The target was a DUF3846 domain-containing protein from Desulfosporinus, or possibly one domain of it.

Target sequence: MRVLVREPINQPLQLKEIEGAFEDFQEIVGESIEIVPITDNIVCICNEKGESQELGRNFYDDRLGWIMGTCVFTAAKNSEFDSLTDQQIGYISEYIGFPVV

Starting antibody Fv: VH: EVQLVQSGAEVKKPGASVKVSCKASGYSFQLVIFHWVRQAPGQGLEWIGGIIPFFRNIKYRQKFQGRVTMTADTSTSTVYMELSSLRSEDTAVYYCARTPLFPPLVEDPEDYDVWGQGTLVTVSS VL: DVQVTQSPSSLSASVGDRVTITCRSSQSIDSPNYGNYLSWYLHKPGKAPQLLIYEASNRASGVPDRFSGSGSGTDFTLTISSLQPEDFATYYCMQDYSYPLTFGQGTKVEIK

Folding the sequences together gives this model.
Amino acid sequence: MRVLVREPINQPLQLKEIEGAFEDFQEIVGESIEIVPITDNIVCICNEKGESQELGRNFYDDRLGWIMGTCVFTAAKNSEFDSLTDQQIGYISEYIGFPVV
Amino acid sequence: EVQLVQSGAEVKKPGASVKVSCKASGYSFQLVIFHWVRQAPGQGLEWIGGIIPFFRNIKYRQKFQGRVTMTADTSTSTVYMELSSLRSEDTAVYYCARTPLFPPLVEDPEDYDVWGQGTLVTVSS
Amino acid sequence: DVQVTQSPSSLSASVGDRVTITCRSSQSIDSPNYGNYLSWYLHKPGKAPQLLIYEASNRASGVPDRFSGSGSGTDFTLTISSLQPEDFATYYCMQDYSYPLTFGQGTKVEIK
């Protein structure tokens, strides 16, 4: 499935393909995983303990504050993960304010 | 069709532990959360905690931190709540509930909010 | 922690009456992307809680049209337009904006 990965602090979004297993997300974001809704069909997977682990700032969420550390954006449908569409990739790039590479 | 079936009523002595099971029938979703909520006699509803089985993400209400353990077995579609060091004020009906992580992730309104039948736990000496 | 407070704590009404119950949160629970994180539940002794309203105003599946929810931000209302015999119960609002999830203290609707 196609996902966008963003490392913290002024980094671009990286388009990647993953299998979508738990271990794929854990390798990217760390042991303690949290899920943040972005839209009705886009979610962000991040490190739950990013602030206490002093990971760098990634982006601001109006509900949770700063999302810390490397994060992964995926599509969501019917309570399951899905590949990002080109439209969703464009939305995330504009939302974060950085290009996709 | 999702249904939640909980284990049967339990009678415990103070200081003991109880483990309540909640078996989901139907499709397992990656982006769902199972909550545990209790109601003591004459009291309102109280959230205990929740677990997202796919990510093993767990949240406990602070007052239960250290006494509650939530686990999930995805192969049997079953979630568990274990409450230790039981006190008489832990006498309550314990409910499990399954919700999507976010309302927009639900395509079928029938699956939005599903509750188990409840499990009476009585703590008496 | 976000607290939600219901008013009144109890009320007496007759079949056919219009009933309103209010819920106030200690902070705004509105999100630009998802609307309001407020649900209403009906609860009768010996039964599981029943979801009536989610996202402040959306009726859950199978809930009669007489139930409606309104409000945003910090102030929310559940309205029963014409009370029926099966509607005598305790009603709870609940916020899921942030952990811990919190319920209002409940509003008991009794027959007059």

The site comprised a hydrophobic patch, formed by helix residues F22 and F25 and strand residues I33, I35, I45 and F81, together with polar loops around D40, R63 and S79. Numbering is sequential along each chain. Antibody residues are marked heavy or light, and unmarked residues belong to the target.

Structures and binding outcomes were predictions based on modelled interfaces, not measurements. Each mutant was compared with its parent, the best design so far, and swaps were kept only where stated.

## Mutant 1

Heavy S28->Y + heavy F54->L changed a CDR-H1 serine that grazed E80 and a CDR-H2 ring lying against A21, F22, F25 and F81. Predicted affinity fell sharply, and the complex could not be placed reliably. Leucine may have underfilled the aromatic patch, although neither swap was tested alone.

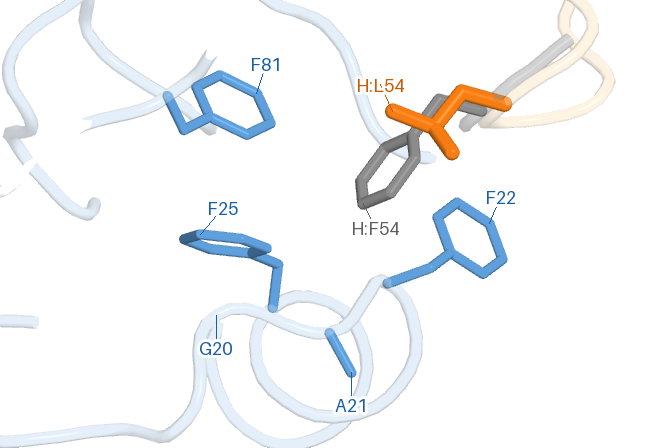
Heavy F54->L near F22, F25 and F81, with the old side chain gray, the new one orange and target residues blue. Dashes in these pictures mark polar contacts in a single prediction; the discussion ignores those that don't recur across predictions.

## Mutant 2

Heavy F102->W enlarged a CDR-H3 ring resting on P37 and V43. Predicted binding was essentially unchanged. Tryptophan kept those contacts and hydrogen-bonded to the T39 backbone, while light Y34 lost contact with I38, so gains and losses may have cancelled.

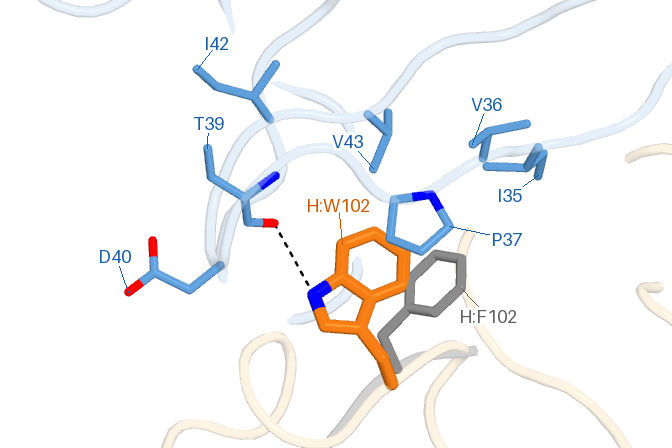
Heavy F102->W beside P37, T39 and V43.

## Mutant 3

Heavy I33->V shortened a CDR-H1 residue with no persistent target contact. Predicted affinity held level. Valine did not engage the target either, which probably explains why the missing carbon mattered little.

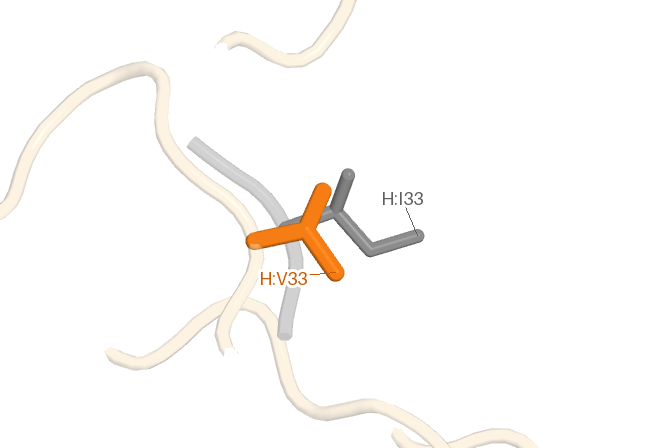
Heavy I33->V, with no target residue close enough to draw.

## Mutant 4

Heavy Q30->Y + heavy L101->Y replaced a CDR-H1 glutamine that touched E80 and hydrogen-bonded to the F81 backbone, and a CDR-H3 leucine on I35. The mutant was a far poorer predicted binder. No dependable binding geometry emerged, perhaps because one or both rings were too bulky.

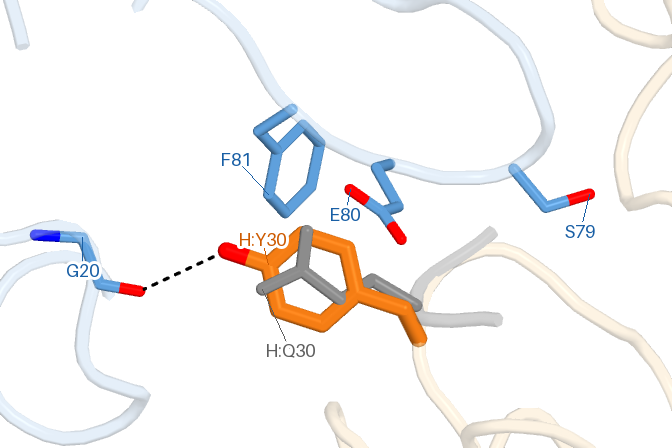
Heavy Q30->Y near S79, E80 and F81.

## Mutant 5

Light P32->R replaced a CDR-L1 proline lying against D62. The swap was expected to enhance affinity and was kept. Arginine contacted Y95 and bonded through its backbone to D62, while new hydrogen bonds joined heavy N57 to E34 and light Y37 to R63. Proline lacks an amide hydrogen and restricts the backbone, so its removal plausibly enabled the D62 bond.

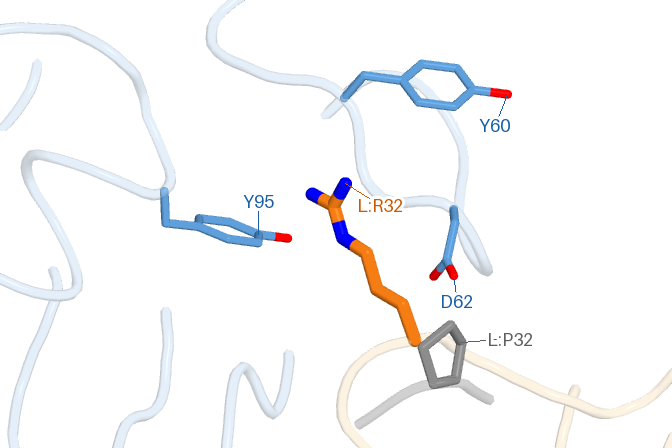
Light P32->R beside Y60, D62 and Y95.

## Mutant 6

Light R32->Q removed the charge from the residue contacting D62 and Y95. Predicted affinity stayed about the same. Glutamine lay against D62 instead of Y95 but retained the backbone bond, suggesting that the earlier gain owed more to the main chain than to charge.

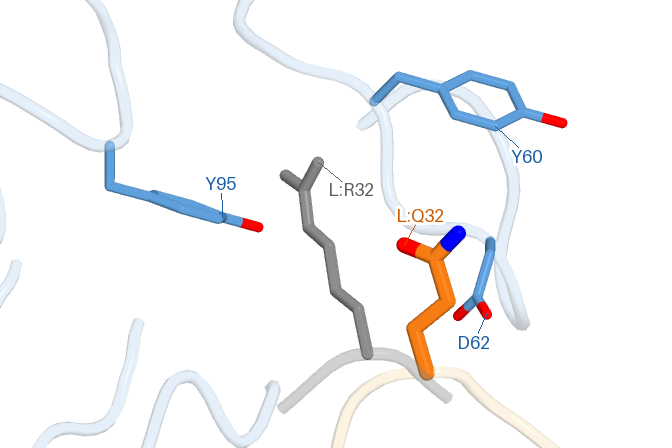
Light R32->Q near D62 and Y95.

## Mutant 7

Heavy R98->H + light Y97->D altered a CDR-H3 arginine that brushed S79 and a CDR-L3 tyrosine that held R63 through packing and a backbone hydrogen bond. The pair was predicted to diminish binding. Neither new residue engaged the target steadily, the antibody shifted, and heavy K59 lost its salt bridge to E34. Losing the ring against R63 may have contributed, but the swaps were not separated.

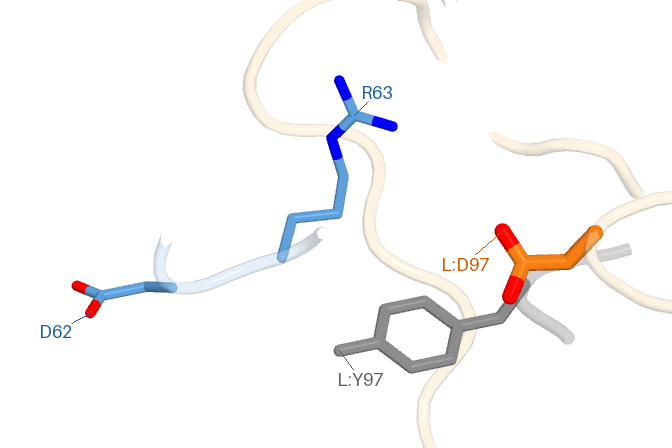
Light Y97->D beside D62 and R63.

## Mutant 8

Heavy L31->I changed a CDR-H1 residue that touched A76, S79, E80 and F81 and paired backbone to backbone with S79. The mutant was a comparable predicted binder. Isoleucine traded A76 for I35 and kept the pairing, suggesting that either aliphatic shape fitted.

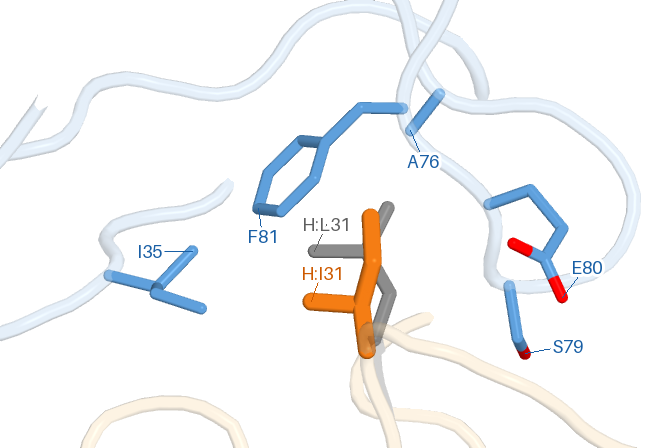
Heavy L31->I among I35, A76, S79 and F81.

## Mutant 9

Heavy F54->W enlarged the ring against A21, F22, F25 and F81. Predicted affinity fell. Tryptophan kept the same partners and heavy F55 gained F22, so the contacts did not explain the decline. The larger ring may have fitted less comfortably.

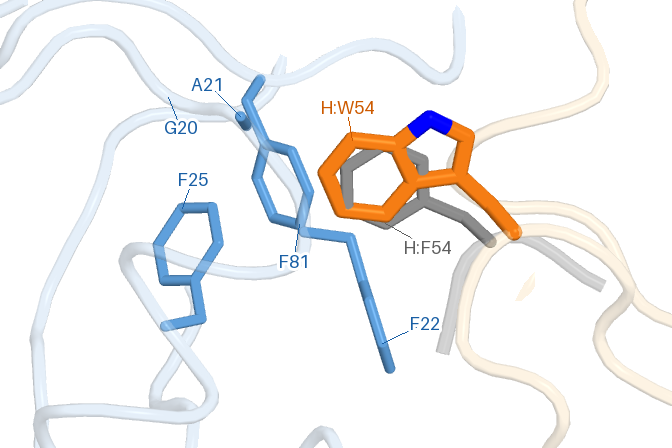
Heavy F54->W against A21, F22, F25 and F81.

## Mutant 10

Heavy L101->I moved the branch point of a side chain touching I35. Predicted affinity rose, and this mutant became the parent. Isoleucine still met I35, and heavy F55 reached F22. That added contact had also appeared in mutant 9, so a subtler improvement in fit or loop shape may have been responsible.

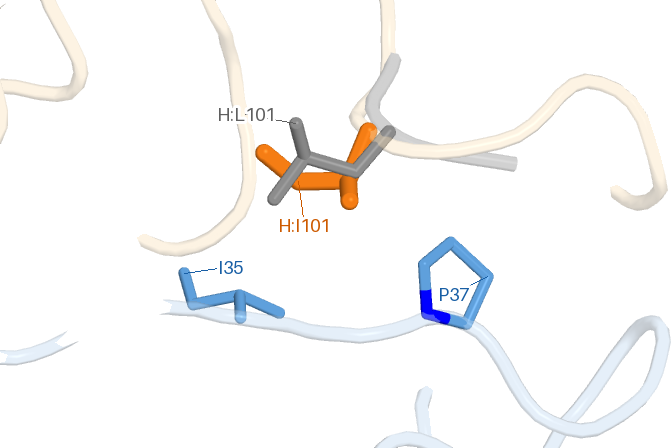
Heavy L101->I beside I35 and P37.

## Mutant 11

Light Y97->L replaced the tyrosine that lay against R63 and bonded to it through the backbone. The swap was expected to reduce affinity. Leucine preserved both interactions, but light Y37 lost its bond to R63 and heavy F102 left V43. An aromatic face probably supported the arginine's flat, charged group better.

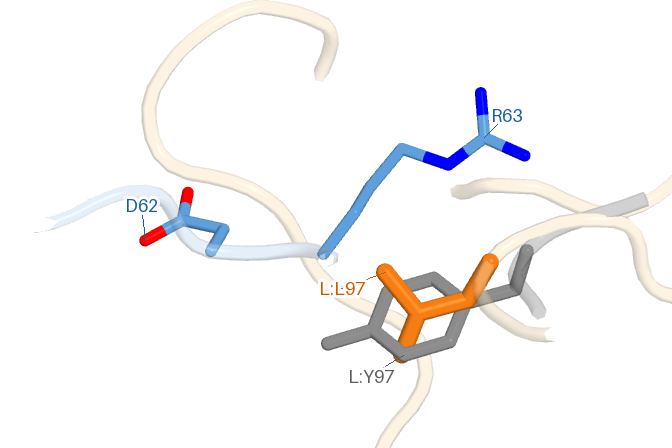
Light Y97->L near D62 and R63.

## Mutant 12

Heavy N57->Q lengthened a CDR-H2 amide hydrogen-bonded to E34 and the I33 backbone. The result was a poorer predicted binder. Both bonds survived, leaving the cause unclear, though a longer side chain may cost more to hold in place.

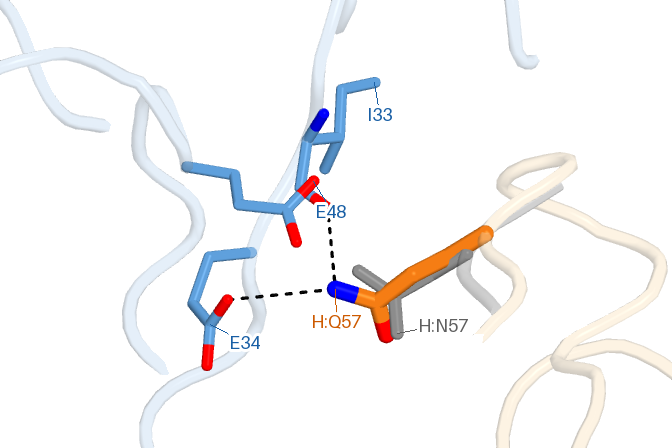
Heavy N57->Q beside I33, E34 and E48.

## Mutant 13

Heavy P104->W replaced a CDR-H3 proline in glancing contact with D40. Predicted affinity dropped. Tryptophan covered P37 and D40, and heavy L105 gained contacts, but heavy I52 and heavy I101 both left I35. The loop apparently rearranged at the expense of existing packing.

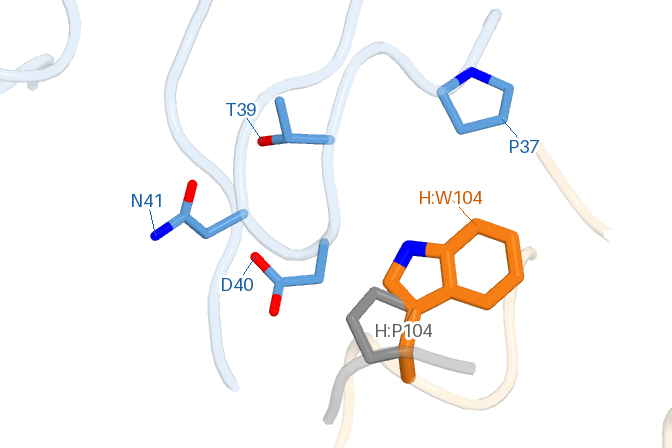
Heavy P104->W near P37 and D40.

## Mutant 14

Heavy L31->D put a charge in place of the leucine nestled among A76, S79, E80 and F81. It was predicted to diminish binding greatly. Aspartate bonded to the E80 backbone but lost the A76 contact and the S79 backbone pairing. Burying a carboxylate beside nonpolar and acidic residues was probably costly.

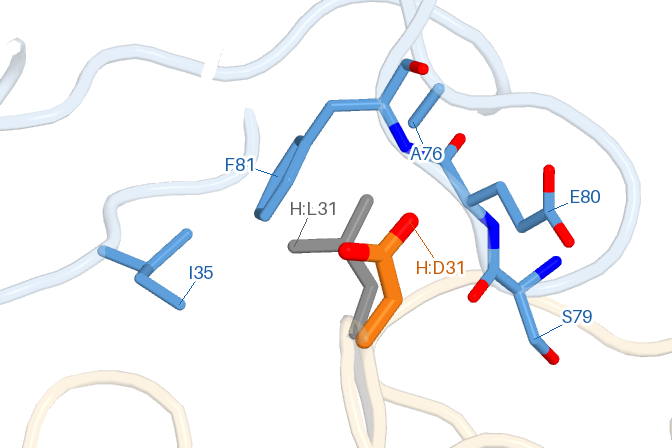
Heavy L31->D among A76, S79, E80 and F81.

## Mutant 15

Heavy L31->N + heavy L105->Y changed the same leucine by A76 and F81, along with a CDR-H3 leucine touching K77. Predicted affinity fell steeply. Asparagine bonded to the S79 backbone but missed A76, tyrosine found no lasting partner, and heavy Q30 lost its bond to F81. This was consistent with a need for nonpolar character at heavy position 31, although the tyrosine could have contributed.

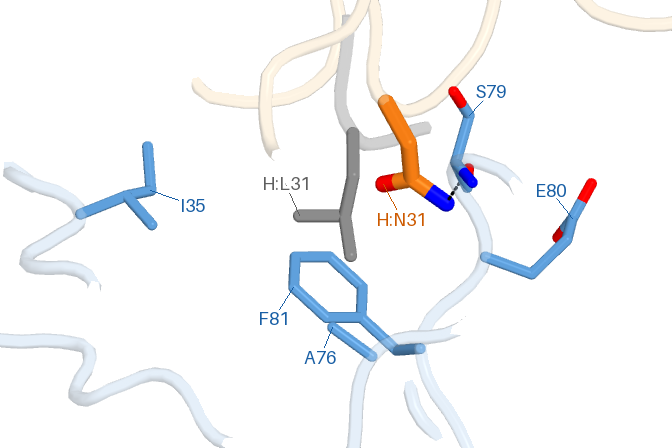
Heavy L31->N near A76, S79 and F81.

## Mutant 16

Heavy F102->K + heavy V106->P replaced a ring then touching P37, D40, V43 and A76, and a CDR-H3 valine without stable target contact. The pair was predicted to boost binding, and both swaps were kept. Lysine lay along D40 and A76 and bonded to the D40 backbone, while proline made no steady contact. Heavy S28 and heavy D108 gained bonds to the S79 and N78 backbones, respectively, and heavy L31 reached V43. Lysine may have suited the acidic loop and proline may have stiffened CDR-H3, but neither could be credited alone.

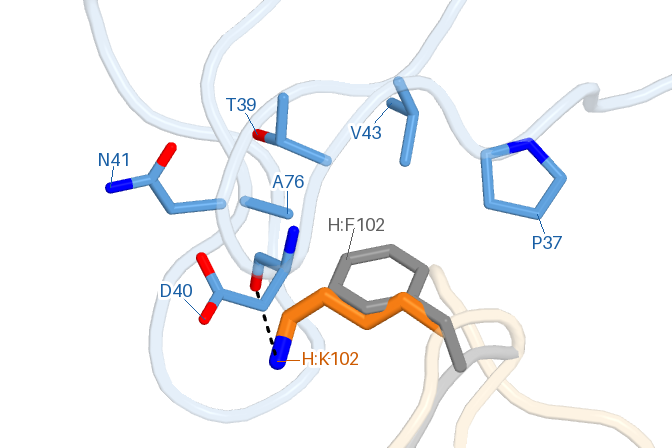
Heavy F102->K beside P37, D40, V43 and A76.

## Mutant 17

Heavy N57->Q recurred in the new parent, where asparagine bonded to E48 and the I33 backbone. The swap was again expected to reduce affinity. Glutamine kept the I33 bond but lost E48, and heavy L31 left I35. The shorter amide seemed to suit this strand edge in both backgrounds.

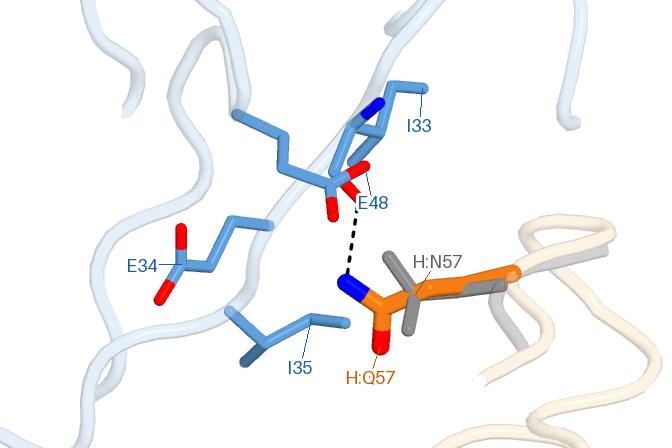
Heavy N57->Q near I33, E34, I35 and E48.

## Mutant 18

Heavy F55->Y added a hydroxyl to a CDR-H2 ring enclosed by F22, F25, I33, I35, I45 and F81. This gave a much poorer predicted binder. Tyrosine lost F25 and I45, and heavy Q30 no longer bonded to F81. The nonpolar pocket probably could not accommodate or satisfy the hydroxyl.

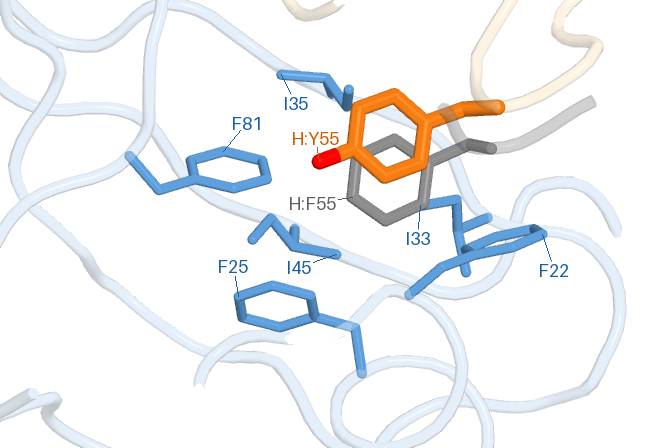
Heavy F55->Y among F22, F25, I35, I45 and F81.

## Final design and target preferences

Mutant 16 was the best design overall and a far better predicted binder than the starting antibody. It carried light P32->R + heavy L101->I + heavy F102->K + heavy V106->P, and its interface was modelled with confidence.

Final sequence: VH: EVQLVQSGAEVKKPGASVKVSCKASGYSFQLVIFHWVRQAPGQGLEWIGGIIPFFRNIKYRQKFQGRVTMTADTSTSTVYMELSSLRSEDTAVYYCARTPIKPPLPEDPEDYDVWGQGTLVTVSS VL: DVQVTQSPSSLSASVGDRVTITCRSSQSIDSRNYGNYLSWYLHKPGKAPQLLIYEASNRASGVPDRFSGSGSGTDFTLTISSLQPEDFATYYCMQDYSYPLTFGQGTKVEIK

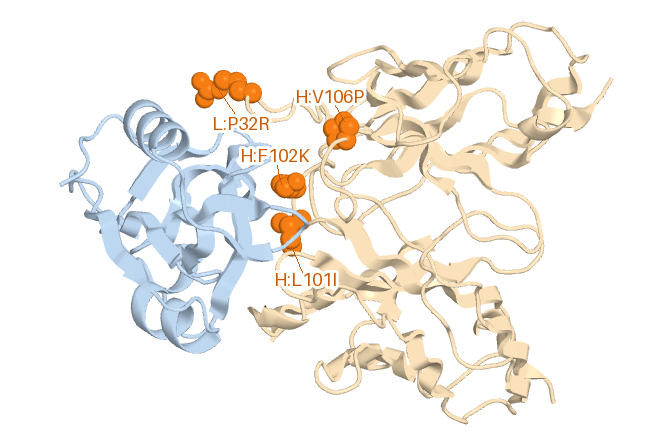
The final complex, with the target pale blue, the antibody pale orange and side chains differing from the start as orange spheres.

The predictions favored a closely fitted hydrophobic core: phenylalanines at heavy 54 and 55 against F22, F25 and F81, leucine or isoleucine at heavy 31, and isoleucine at heavy 101 against I35. Around it, they favored a short amide at heavy 57, tyrosine at light 97 against R63, and arginine or glutamine at light 32, whose backbone could bond to D62. Heavy Q30 remained bonded to the F81 backbone, and heavy K102 near D40 was favored jointly with heavy P106.

The predictions argued most strongly against polar groups in the core, at heavy 31 or 55. They also disfavored extra bulk at heavy 54, 57 and 104, and paired tyrosines at heavy 30 and 101.